Nanobody edits against a Rhodobacterales DUF2199 domain-containing protein

An arginine on a strand, with two more arginines and a helical tyrosine nearby, marks this site on a DUF2199 domain-containing protein from Rhodobacterales. All structures here are computed, and every statement about binding is a prediction from a modelled interface score, not a measurement.

Target, possibly a single domain: MSLLSLDARWRRFNDPDFRSPIDGRAFSGLYDLGFDAPDAWPHGPRPADQPLLEAGADRLSAELCRIGEARYLRAVIALPLRGTGEILYLAPWVQVAPADFYAWIESTGQDGATPHDRGPEAIEGLLANALPGFPEDEGTALRLMPAGAERPRATALAGPLSEAITDGISFDDLLDLYAAAGDDIRPHISAG

Starting nanobody: QVQLQESGGGLVQAGGSLRLSCAASGNTSSIDYTGWYRQAPGKEREFVAGILGGYIEYADSVKGRFTISRDNAKNTVYLQMNSLKPEDTAVYYCAADLTWDFRLYWGQGTQVTVSS

In silico complex, binder last:
């Protein structure tokens, strides 16, 4: 068992009374990362009040995306944080075969159909976002396991992302990941 | 609005062949993906074959025996079914991605019966 609770940075990161000496920012612990669209999405962002963005033949919702002949599902990658019971969730996009895309929609009832008793069998796909902290895993093969009507749970078949899913990430890994995502937290919570 | 009409079904002996057609009419410029599906009595509907641009996919149970193709001039997708088996007996449906919300639009189906 890691003694992460002894790390002063971890304590500050989770302390609602702590304020950054740099800018007074407060922290409330681990937060998950979302992705607005597949990286290949060539249009502007989907506004929050617009459940479906249409751009010519291309379509984007919170869960589904169509770009030309390509089809994408929203999935969940779970990265356990070692030394705690906490899990970082990433909700990236995954390119899947068209037949798998439409089978997914039918099984979950997202097209207005009655859902099947369980979703489709496991689906193969390709990671369609560059994940912060995992630059070498762009386009990596994923296996998507159905989760009822919820986003499928994804695992990677090989590489650093596969290792992180299986073995978890350290707190230093988490801070590097947030920095790569544009939120460099480490200076705010370091004692100096 | 798009209408899909299947045709070409019927009764055939095992080992025989049939060619199903899925003719689309109406606002067909929005058709992108077209798939063939089948449903045997008492079973769930299952994927048979799909076509989208250069993408073609078959269910394992029909690979090598069935061929999907498209004639864009006629707005028609075909399913050539060879070496038919009794287990291919089903109502065959075509479906297309026609909608602004990812919905498949379904035809009415055509019966295929393969006698042993």

Numbering is sequential along each chain rather than by an antibody scheme. Initially, binder D32 and D97 form salt bridges with target R66, CDR2 lies against target P98 and A99, and binder F102 rests in a largely hydrophobic patch. Edits always refer to the binder, and each candidate is compared with the parent, the best design so far.

1. With D32->E in CDR1, predicted binding is essentially unchanged. Glutamate keeps the salt bridges to target R66 and R71 but no longer packs against R66. The extra methylene appears to offer nothing, and the parent stays.

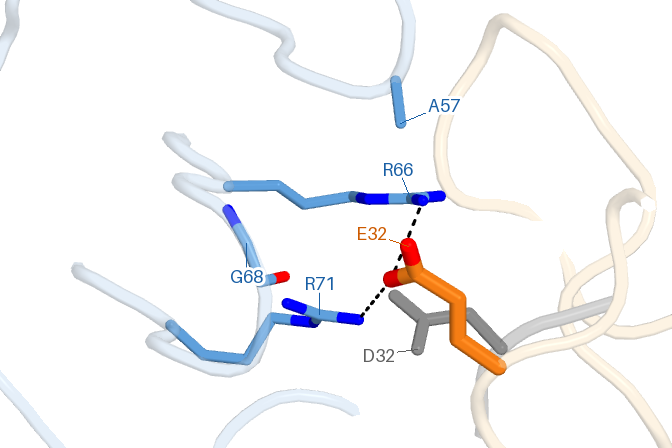
D32->E near target R66 and R71, with the old side chain gray, the new one orange and target residues blue. These views use one predicted model apiece and draw its polar contacts as dashes; the text goes by what most predictions agree on, which may be fewer bonds.

2. Combining D32->N with D97->H in CDR3 is predicted to weaken binding greatly. In the parent, both aspartates pair with target R66, and D97 also hydrogen-bonds to target Y102. The candidate cannot be placed reliably. Histidine may be too bulky here, though neither edit is isolated.

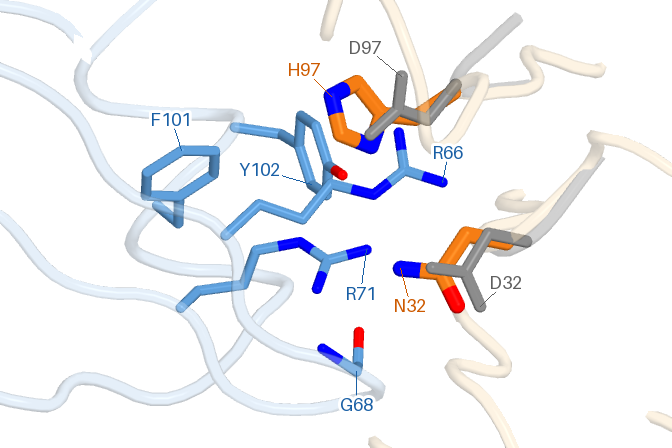
D32->N and D97->H, overlaid on the parent's pose, near target R66, R71 and Y102.

3. Y33->L in CDR1 is far inferior by the score. The tyrosine packs against target Y102, whereas leucine yields no dependable model of the complex. A broad aromatic face probably supplies contact that a branched aliphatic chain cannot.

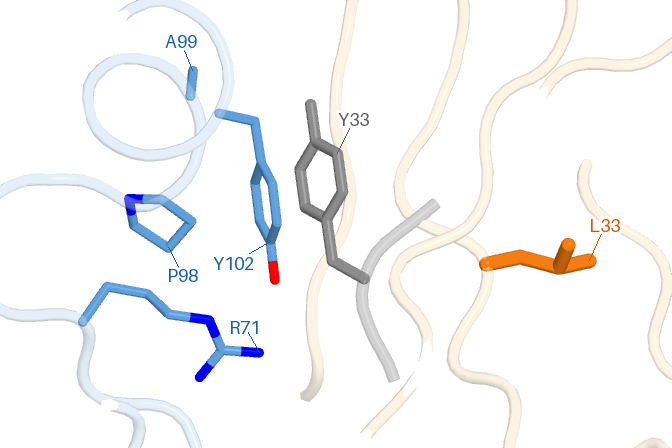
Y33->L, overlaid on the parent's pose, near target P98 and Y102.

4. For G53->K in CDR2, computed binding goes down. Glycine only grazes target E69, and despite lysine's complementary charge, the candidate's placement is uncertain. The loop may need glycine's small size or backbone freedom.

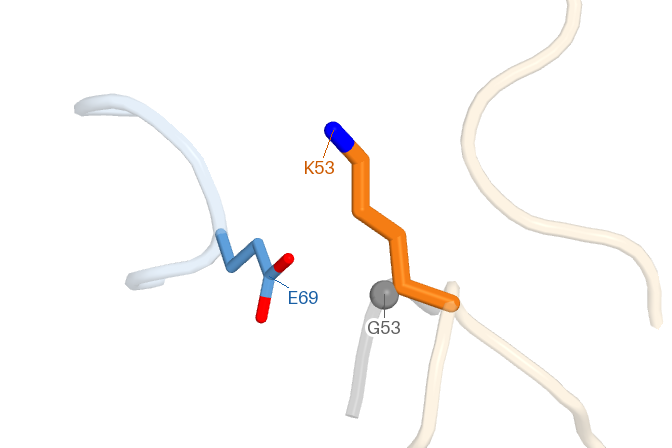
G53->K beside target E69.

5. D101->S and L104->W, both in CDR3, leave predicted binding about the same. Serine is peripheral, like the aspartate before it. Tryptophan keeps leucine's contact with target Y102 and reaches target D111, which binder R103 releases, while binder W106 meets target E106. These exchanges bring no net benefit and are not kept.

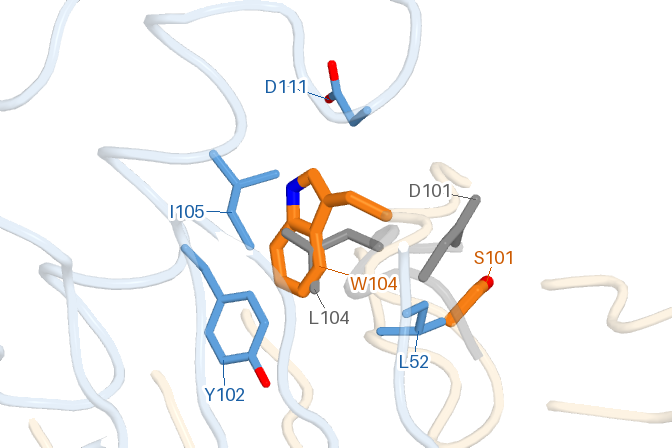
D101->S and L104->W near target L52, Y102 and D111.

6. D97->Y is expected to reduce affinity sharply. It removes the aspartate that links target R66 and Y102, and no convincing complex results. Together with the histidine variant, this suggests that a ring fits poorly between those side chains.

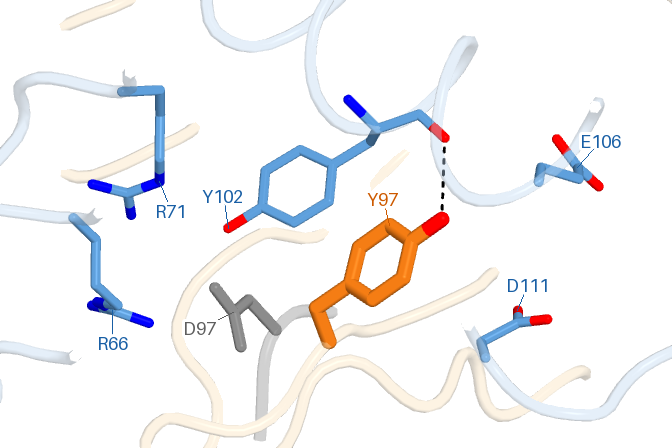
D97->Y near target R66, R71 and Y102.

7. With L52->T in CDR2, predicted binding is improved. Leucine packs against target E69 and P98; threonine keeps the E69 contact, and the backbone of binder G54 gains a hydrogen bond to that glutamate. Binder E57 replaces binder Y55 in bonding to the backbone of target A99. The smaller residue may let the loop settle closer. This candidate becomes the parent.

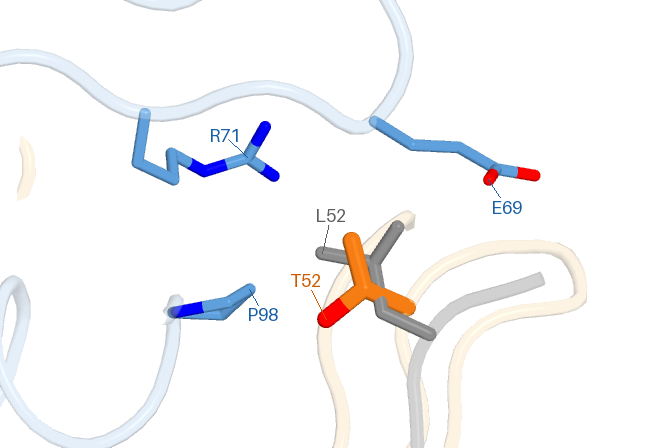
L52->T near target E69, R71 and P98.

8. G54->S in CDR2 together with W100->E in CDR3 is far superior by the score, and both edits are carried forward. Serine retains the backbone hydrogen bond to target E69 and adds one through its hydroxyl. Like the tryptophan it replaces, glutamate only brushes target L52, E54 and R59, though its charge may suit the arginine. The gain cannot be assigned to either edit alone.

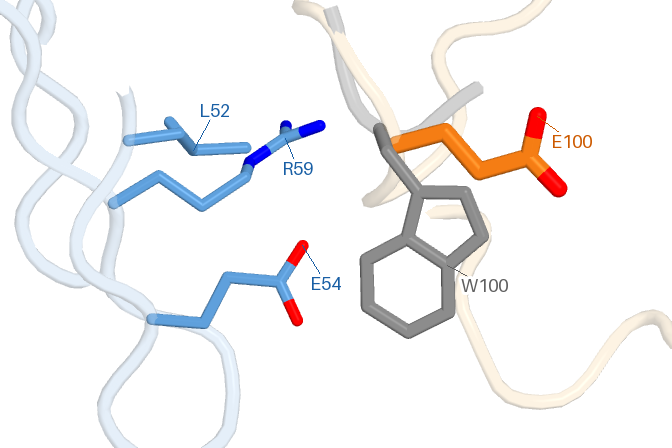
W100->E near target L52, E54 and R59.

9. Computed binding goes down steeply with G53->I and F102->Y, the latter in CDR3. The parent's phenylalanine nestles among target L52, R59, L64, C65 and F101, but the candidate has no trustworthy placement. A hydroxyl may be unwelcome in that patch, or isoleucine may strain CDR2 beside target E69.

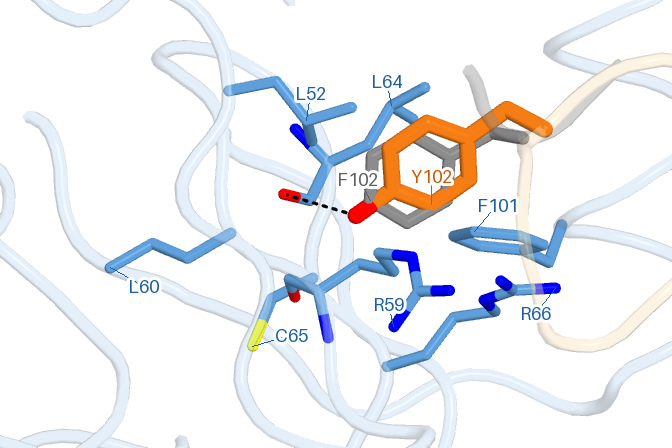
F102->Y among target L52, R59, L64, C65 and F101.

10. L98->Q in CDR3 makes little difference to predicted binding. The backbone hydrogen bond from this position to target R59 disappears, and glutamine merely skims target R66. Binder F102 gains packing and a backbone bond with target D111, perhaps in compensation. The parent is retained.

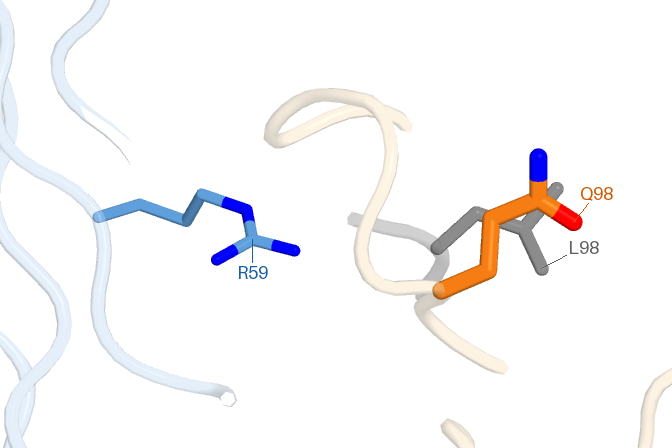
L98->Q beside target R59.

11. The CDR1 pair S30->A and Y33->N is predicted to weaken binding substantially. Position 30 loses only a marginal contact with target R66. Asparagine hydrogen-bonds to target R71 but gives up tyrosine's packing on target P98 and Y102. Given the leucine result, the missing ring is the likelier cause.

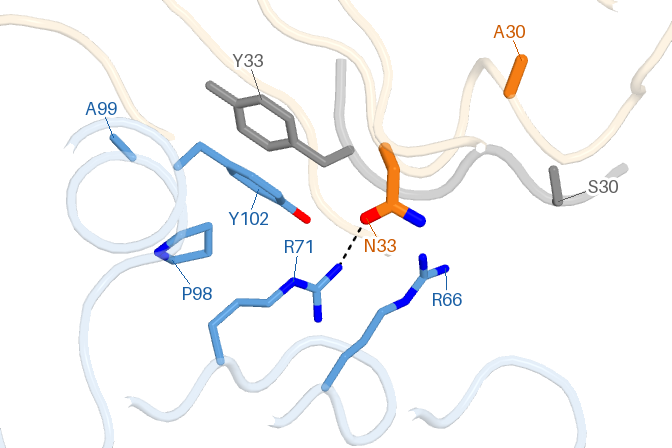
S30->A and Y33->N near target R66, R71, P98 and Y102.

12. After Y55->D in CDR2, predicted binding is much reduced. Tyrosine packs on target P98, which aspartate scarcely reaches, and binder S54 loses its side-chain bond to target E69. A new salt bridge from binder R45 to target E106 does not make up the loss. Covering the proline seems to matter, and an acid near E69 may add repulsion.

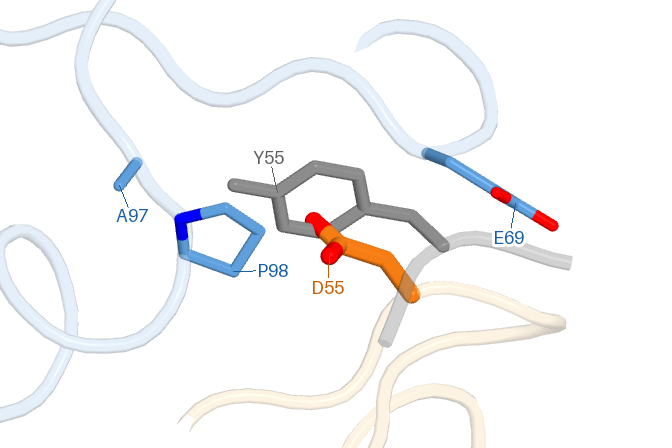
Y55->D near target E69, A97 and P98.

13. T52->R with L104->V is markedly inferior by the score. In this parent, threonine packs against target E69 and P98, and leucine against target Y102 and E106. The candidate's binding mode is unresolved. Arginine could crowd CDR2, while valine could fall short of the target helix.

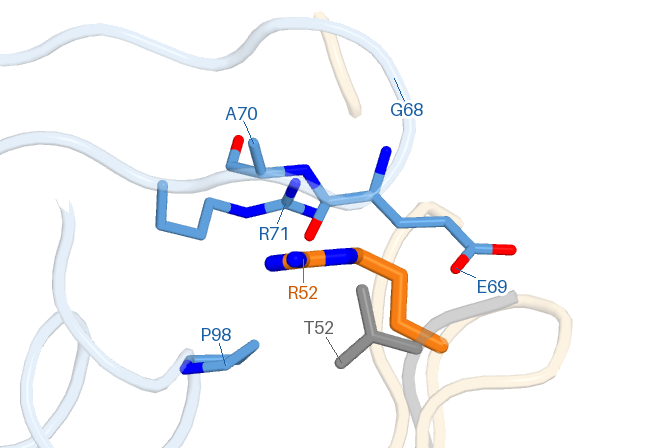
T52->R, overlaid on the parent's pose, near target E69, R71 and P98.

14. Making T52->S alongside T99->S in CDR3 is expected to reduce affinity. Position 99 keeps its backbone bond to target R59, whereas position 52 loses its packing on target E69 and P98. This points, without proof, to the methyl group of binder T52 as useful filling.

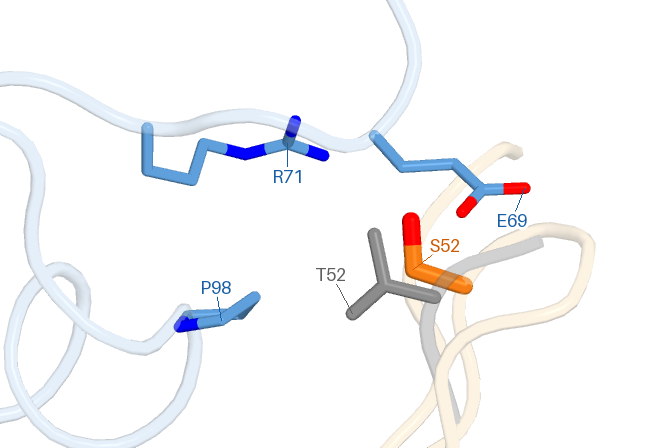
T52->S near target E69, R71 and P98.

15. Predicted binding is effectively unchanged by D101->R. The aspartate lies at the fringe of target R59; arginine bonds to it through the backbone, while binder F102 and R103 gain contacts with target D111 and G112. Tolerance of a charge reversal suggests that this side chain matters little. The edit is not kept.

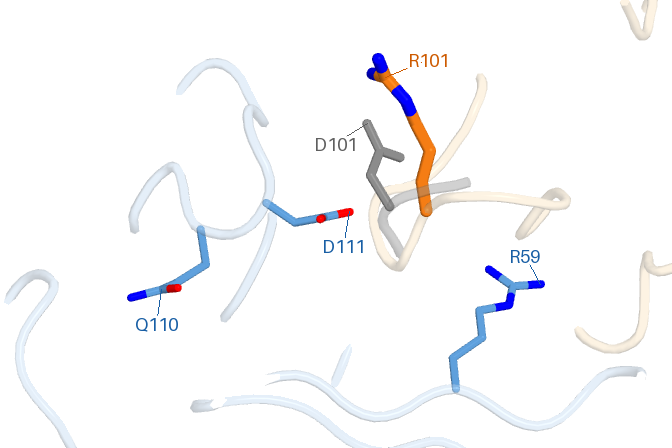
D101->R near target R59, Q110 and D111.

16. With T99->Y and L104->Y, computed binding falls a long way. The parent's backbone bond from binder T99 to target R59 and its leucine packing on target Y102 and E106 give way to an uncertain pose. Since an earlier candidate accommodates tryptophan at 104, bulk at 99 is the stronger suspect.

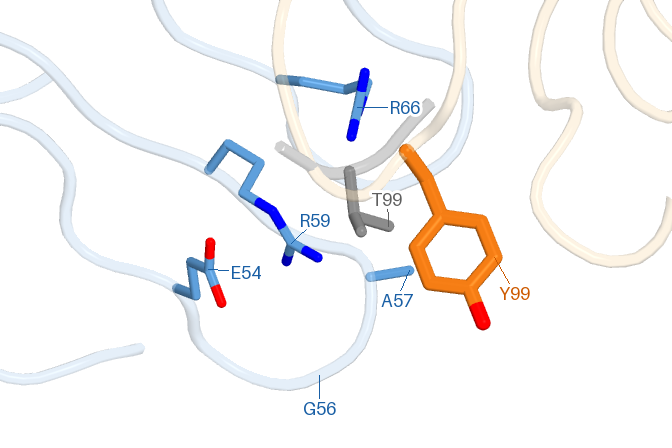
T99->Y near target A57, R59 and R66.

17. G53->D and E57->D, both in CDR2, are predicted to weaken binding. Binder D53 puts a negative charge beside target E69, and the shortened D57 no longer holds target A99. Binder T52 trades its packing for a hydrogen bond to E69. Repulsion and lost reach may both contribute.

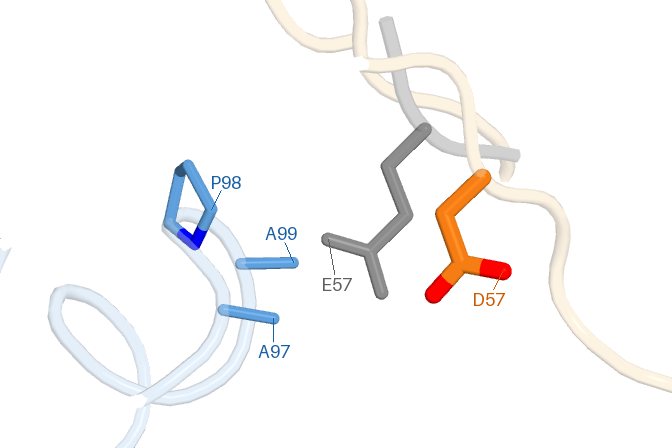
E57->D near target A97, P98 and A99.

18. D32->N with D97->G is expected to enhance affinity, and both edits are kept. Asparagine replaces the salt bridge to target R71 with a hydrogen bond. Glycine gives up aspartate's salt bridges to target R59, R66 and R71 and its bond to target Y102; binder S54 also loses its side-chain bond. However, the backbones of binder T99 and D101 now bond to target R66, and that of binder E100 to target R59. Removing the side chain may let CDR3 reseat against the arginines. As D32->N also appears in candidate 2, glycine rather than histidine at 97 probably explains the contrast.

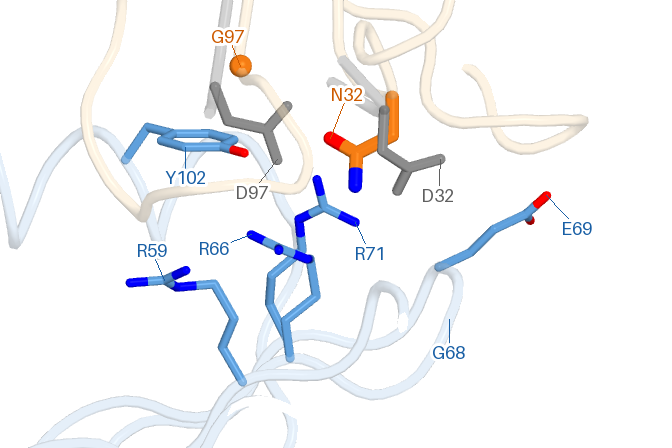
D32->N and D97->G near target R59, R66, R71 and Y102.

Candidate 18 is the best design overall, carrying D32->N, L52->T, G54->S, D97->G and W100->E. Its interface is modelled with confidence, and it is far superior to the start by the score.

Final nanobody: QVQLQESGGGLVQAGGSLRLSCAASGNTSSINYTGWYRQAPGKEREFVAGITGSYIEYADSVKGRFTISRDNAKNTVYLQMNSLKPEDTAVYYCAAGLTEDFRLYWGQGTQVTVSS

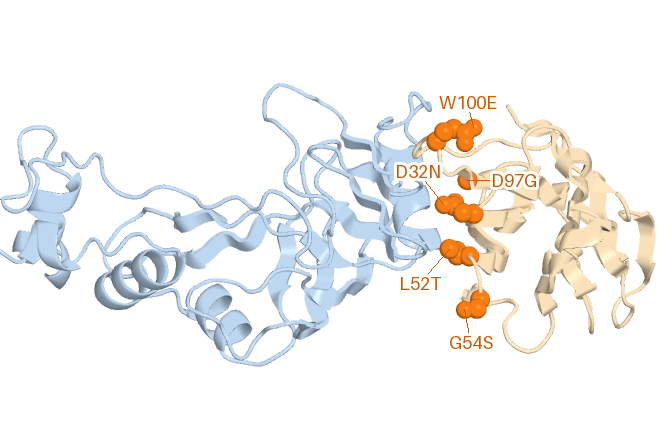
The final complex, with the target pale blue, the binder pale orange and side chains that differ from the start as orange spheres.

The predictions favor a binder that covers this target's nonpolar surfaces with rings: Y33 against target P98 and Y102, Y55 against target P98, and F102 in the patch around target L64, C65 and F101. Beside target E69, they favor a compact CDR2 with threonine at 52, glycine at 53 and serine at 54, the last adopted jointly with glutamate at 100. Binder E57 reaches target A99, and binder L104 packs on target Y102 and E106.

The target's arginines need not be met with salt bridges. The preferred model offers them CDR3 backbone hydrogen bonds, with glycine at 97 and neutral asparagine at 32. Binder positions 98 and 101 appear permissive. The predictions argue against rings at 97, loss of the tyrosines at 33 and 55, and acids at 53 or 55 near target E69. Less firmly, they also disfavor other side chains at 53 and bulk at 52 or 99.